The target was an SRPBCC family protein from Acidobacteriaceae: MSLQTVTRAAESDLEPIEIYKVLADVSNLPRWAPAFADSIESTDKTHFRVTKNGDSFDMELFLHPAALAVDYIREMADHRRGGAYIRVTPRPLGGSAVIITVPIAPTTNESDVAKVLEQELAEIIRLTRP

The starting design was a 69-residue minibinder: SIEFLIFAVIYMMMFASDPEEYDKLIDFVKKELKEAEDNGESDEVIEILKKLIEKVEQQKKDFEEYMKQ

The site combined nonpolar target residues, including P34, A35, F36, V113 and V116, with the acidic D112 and E120 and a loop carrying P106 and T107. The binder's first helix covered the nonpolar surface, while its third reached D112 and that loop. All structures and binding outcomes here were predicted, with no affinity measurements behind them.

## Candidate 1: Y66D

Mutating Y to D at position 66 replaced a third-helix ring that rested on target P106. Predicted binding was weaker than for the starting design. The binder could not be placed reliably, perhaps because a short, charged side chain covers proline poorly.

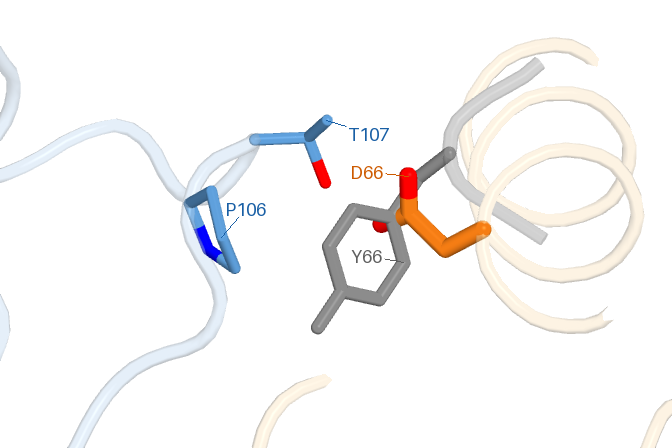
Y66D beside target P106 and T107, with the old side chain gray, the new one orange and target residues blue. In every panel, a dashed line is a polar contact in that particular model; the discussion ignores those that don't recur across predictions.

## Candidate 2: F7A

F to A at position 7 removed a first-helix ring lying against target K115, V116 and Q119. Predicted binding was essentially unchanged, and the starting design remained the running best. A7 touched only V116, suggesting the other contacts were dispensable.

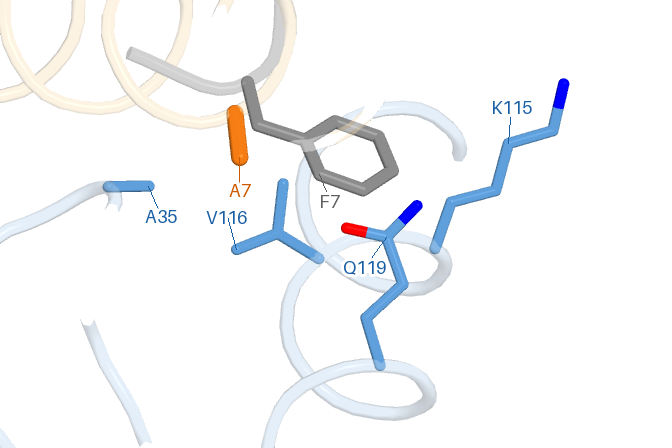
F7A with target K115, V116 and Q119.

## Candidate 3: S17M

S to M at position 17 enlarged a loop residue that grazed target A77 and D78. This candidate was predicted to bind more weakly. No dependable pose emerged; a long nonpolar chain may have suited this partly charged spot poorly.

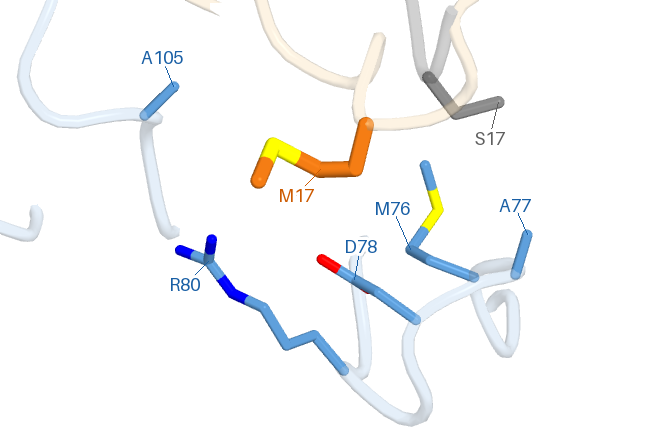
S17M near target A77, D78 and R80.

## Candidate 4: F63I

In the third helix, F to I at position 63 changed a residue that only brushed target T107. Predicted binding weakened. The binder's placement became uncertain, which so marginal a contact did not explain.

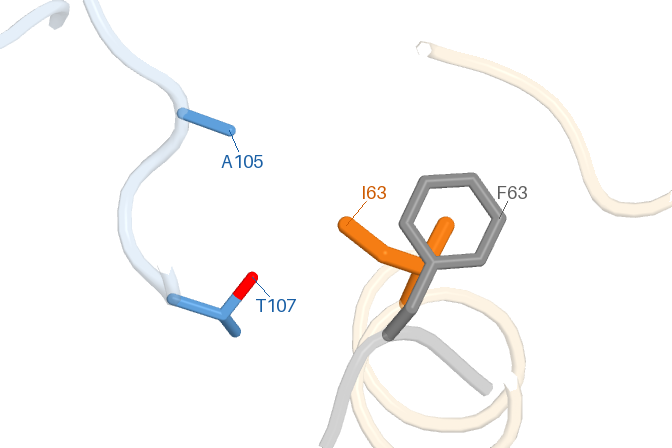
F63I with target A105 and T107.

## Candidate 5: A8S and I10V

A to S at position 8 and I to V at position 10 altered first-helix residues touching target A35 and D112, respectively. The pair was predicted to bind more weakly. Without a reliable pose, the added hydroxyl and the shortened side chain both remained suspects.

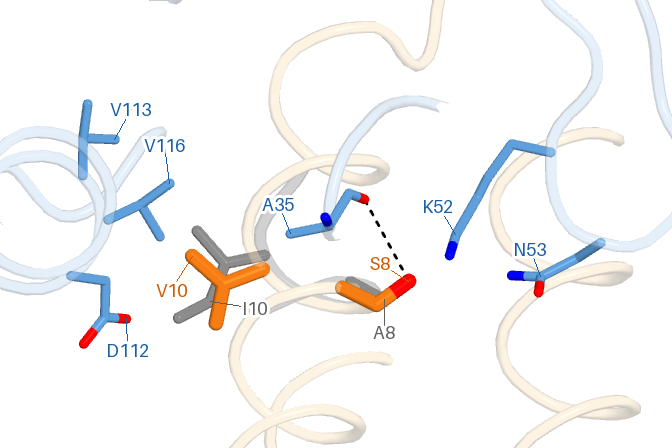
A8S and I10V with target A35, K52, D112 and V113.

## Candidate 6: F4L

F to L at position 4 replaced a first-helix ring sitting against target P34 and A35. Predicted binding was far stronger, making this the running best. L4 kept both contacts, while binder I10 gained target V113 and binder M14 gained target I104. The smaller side chain probably let the helix settle more closely.

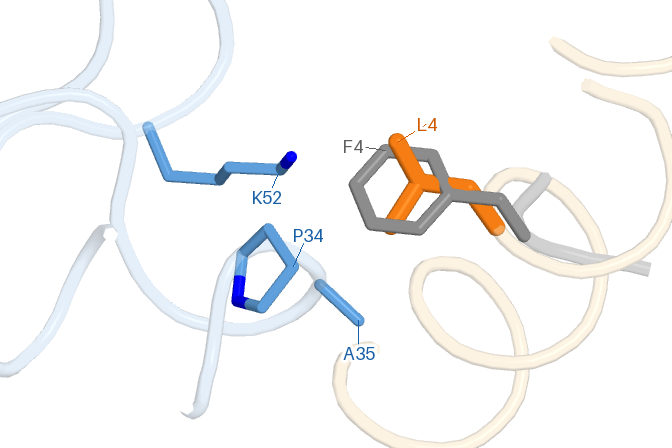
F4L beside target P34 and A35.

## Candidate 7: Q59L

Q to L at position 59 removed a third-helix amide hydrogen-bonded to the backbone of target T107. The candidate was predicted to bind far more weakly than the running best. It had no trustworthy pose, plausibly because leucine's side chain cannot supply that bond.

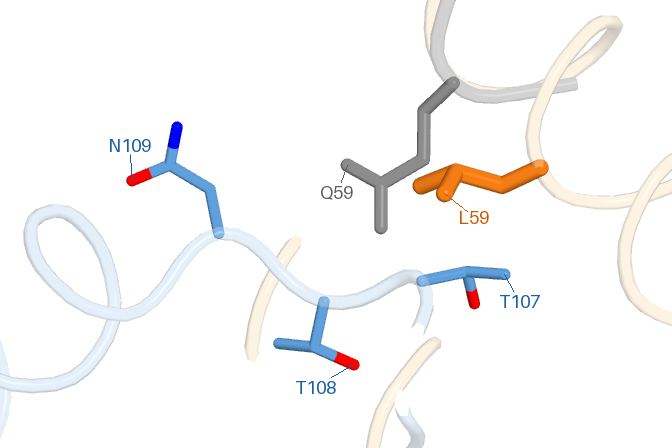
Q59L with target T107, T108 and N109.

## Candidate 8: D62I

One turn along, D to I at position 62 changed another neighbor of target T107. Predicted binding stayed about level, so D62 was retained. I62 still met T107, suggesting the charge was unnecessary, although the recently gained contacts with target V113 and I104 disappeared.

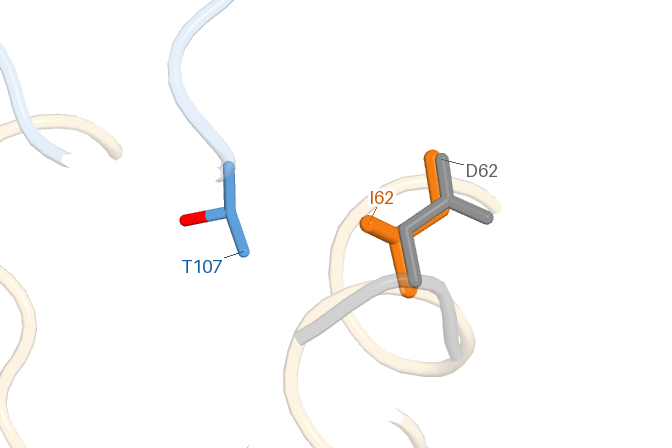
D62I beside target T107.

## Candidate 9: F7E

F to E at position 7 substituted an acid for the ring covering target K115, V116 and Q119. Predicted binding was much weaker. E7 kept only V116, and binder I10 lost target V113 and V116, despite gains elsewhere. Since alanine had been tolerated, the likely problem was charge against a nonpolar surface.

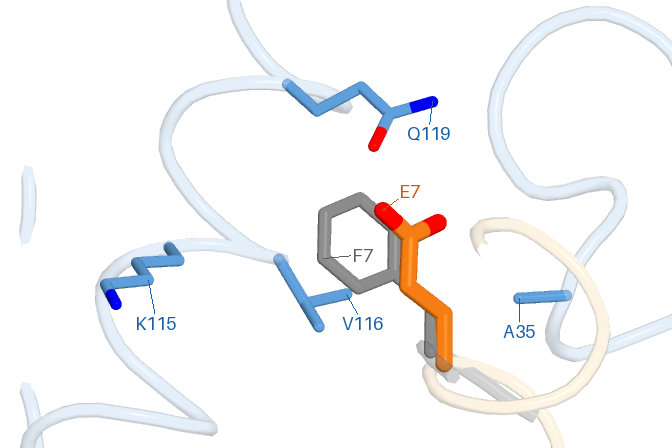
F7E with target K115, V116 and Q119.

## Candidate 10: F7W and A8T

F to W at position 7 enlarged that same ring, while A to T at position 8 changed a residue skimming target A35 and K52. The candidate was predicted to bind more tightly, and both mutations joined L4 in the running best. W7 touched target V116 and Q119, and T8 leaned on K52. Either mutation could have supplied the gain.

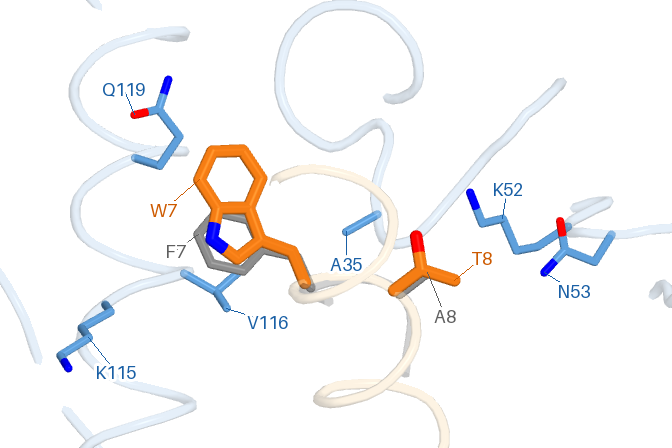
F7W and A8T with target A35, K52, V116 and Q119.

## Candidate 11: S17E

S to E at position 17 altered the loop residue now resting on target D78. Predicted binding hardly moved, and serine stayed. E17 contacted target M76 and A77 and hydrogen-bonded to the A77 backbone. Binder A16, however, lost its backbone hydrogen bond to target R80, possibly cancelling the benefit.

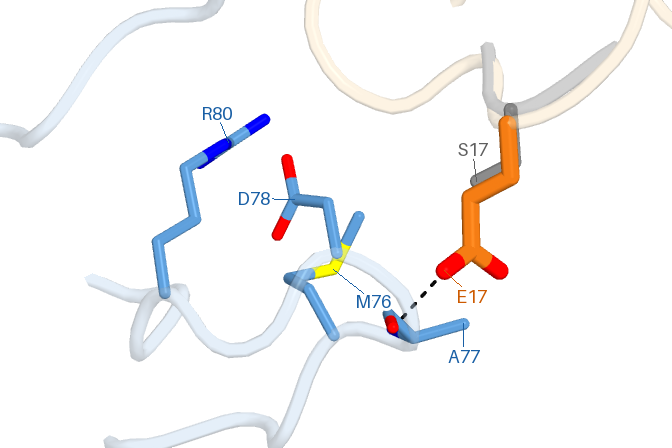
S17E among target M76, A77, D78 and R80.

## Candidate 12: M12A and S17A

M to A at position 12 shortened a first-helix residue that scarcely reached target N53, and S to A at position 17 removed the hydroxyl near target D78. Much weaker predicted binding followed. A12 had no persistent target contact, whereas A17 touched A77 and D78. Methionine may have supported the binder's fold, but neither mutation was tried alone.

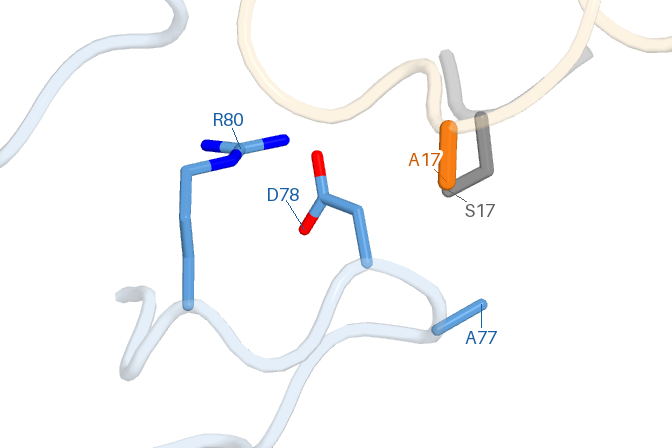
S17A with target A77, D78 and R80.

## Candidate 13: M14L

M to L at position 14 changed a first-helix residue nestled against target I104, T108 and V113. The result was predicted to bind more weakly. L14 preserved a backbone hydrogen bond to target R80 and touched I104 and T108, but missed V113. Methionine's longer, unbranched chain seemingly spanned this patch better.

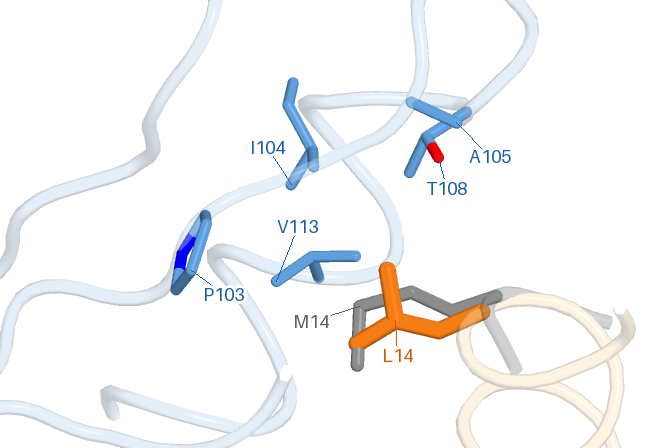
M14L with target I104, T108 and V113.

## Candidate 14: L4A and F28L

L to A at position 4 trimmed the side chain on target P34 and A35, while F to L at position 28 replaced a second-helix ring grazing target N53. Predicted binding was far weaker, with no reliable placement. Alanine may have been too small, or losing F28 may have disturbed the binder's fold.

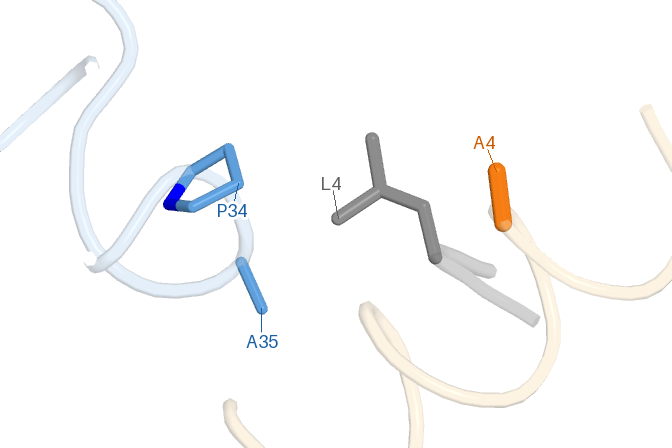
L4A beside target P34 and A35.

## Candidate 15: I10S and K55M

I to S at position 10 changed a residue contacting target D112, V113 and V116. K to M at position 55 removed the third helix's salt bridge to D112. This candidate was predicted to bind much more weakly. Its pose was unresolved; lost nonpolar packing, lost charge pairing or both could have been responsible.

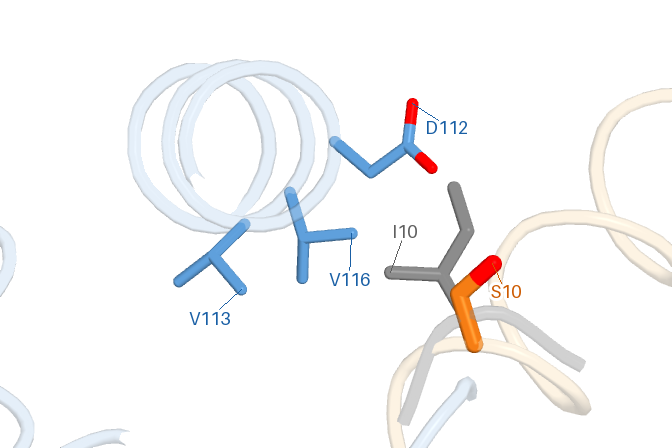
I10S with target D112, V113 and V116.

## Candidate 16: T8Q and F63Y

T to Q at position 8 lengthened the residue against target K52, and F to Y at position 63 added a hydroxyl to the ring brushing target T107. Predicted binding became far weaker. Q8 touched target A35 and K52, Y63 skimmed target D78 and T107, and binder M14 lost target T108. These modest shifts did not account for so large a drop.

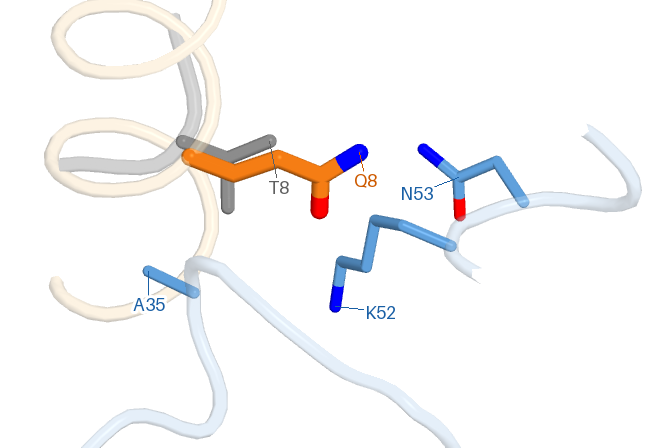
T8Q near target A35, K52 and N53.

## Candidate 17: E3T

E to T at position 3 changed a first-helix residue with no lasting target contact. The candidate was predicted to bind more weakly. T3 likewise had no steady partner, and binder A16 lost its backbone hydrogen bond to target R80, so the effect was presumably indirect.

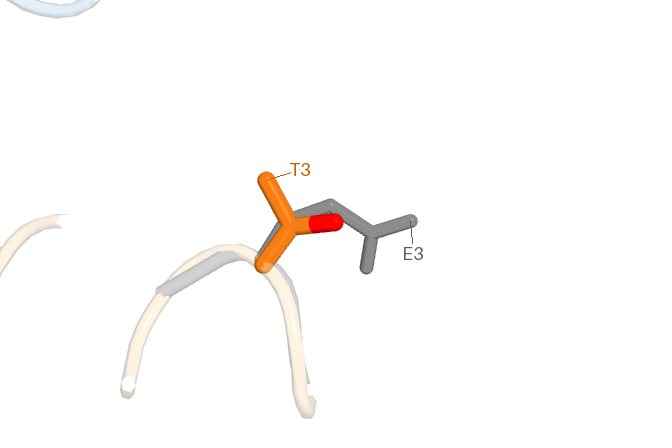
E3T, with no target residue close enough to draw.

## Candidate 18: W7A

W to A at position 7 removed the ring lying on target V116 and Q119. Predicted binding was stronger, and this became the running best. A7 touched only V116, where a methyl group apparently sufficed and may have fitted more easily than tryptophan.

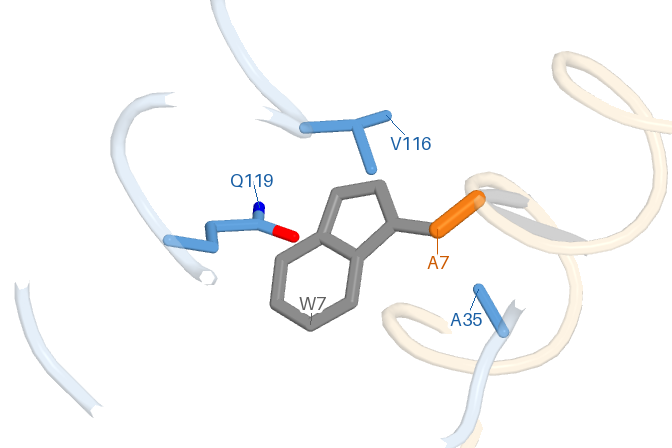
W7A with target A35, V116 and Q119.

## The final design and its interface

Candidate 18 was the best overall: SIELLIATVIYMMMFASDPEEYDKLIDFVKKELKEAEDNGESDEVIEILKKLIEKVEQQKKDFEEYMKQ

It carried F to L at position 4, F to A at position 7 and A to T at position 8, and was predicted to bind far more tightly than the starting design.

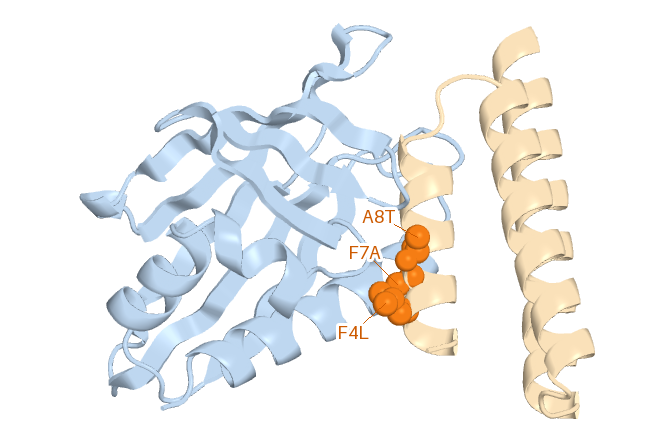
The final complex, with the target pale blue, the binder pale orange and side chains differing from the start as orange spheres.

The predictions favored modestly sized side chains early in the binder's first helix: leucine at position 4 against target P34 and A35, and alanine at 7 against target V116. Threonine at 8 hydrogen-bonded to target K52 in the final model, although that mutation was never tested alone. Further along, they favored nonpolar I10 and M14 around target V113. Binder Y11 and F15 covered target F36, with Y11 hydrogen-bonding to target E120, but neither was varied.

In the third helix, the favored arrangement had lysine at 55 paired with target D112, glutamine at 59 bonded to the backbone of target T107, and tyrosine at 66 over target P106. The predictions argued against an acid at 7 or 66, leucine at 14 or 59, and methionine at 17. They also urged caution at binder positions 3 and 63, where mutations weakened predicted binding despite little or no contact with the target.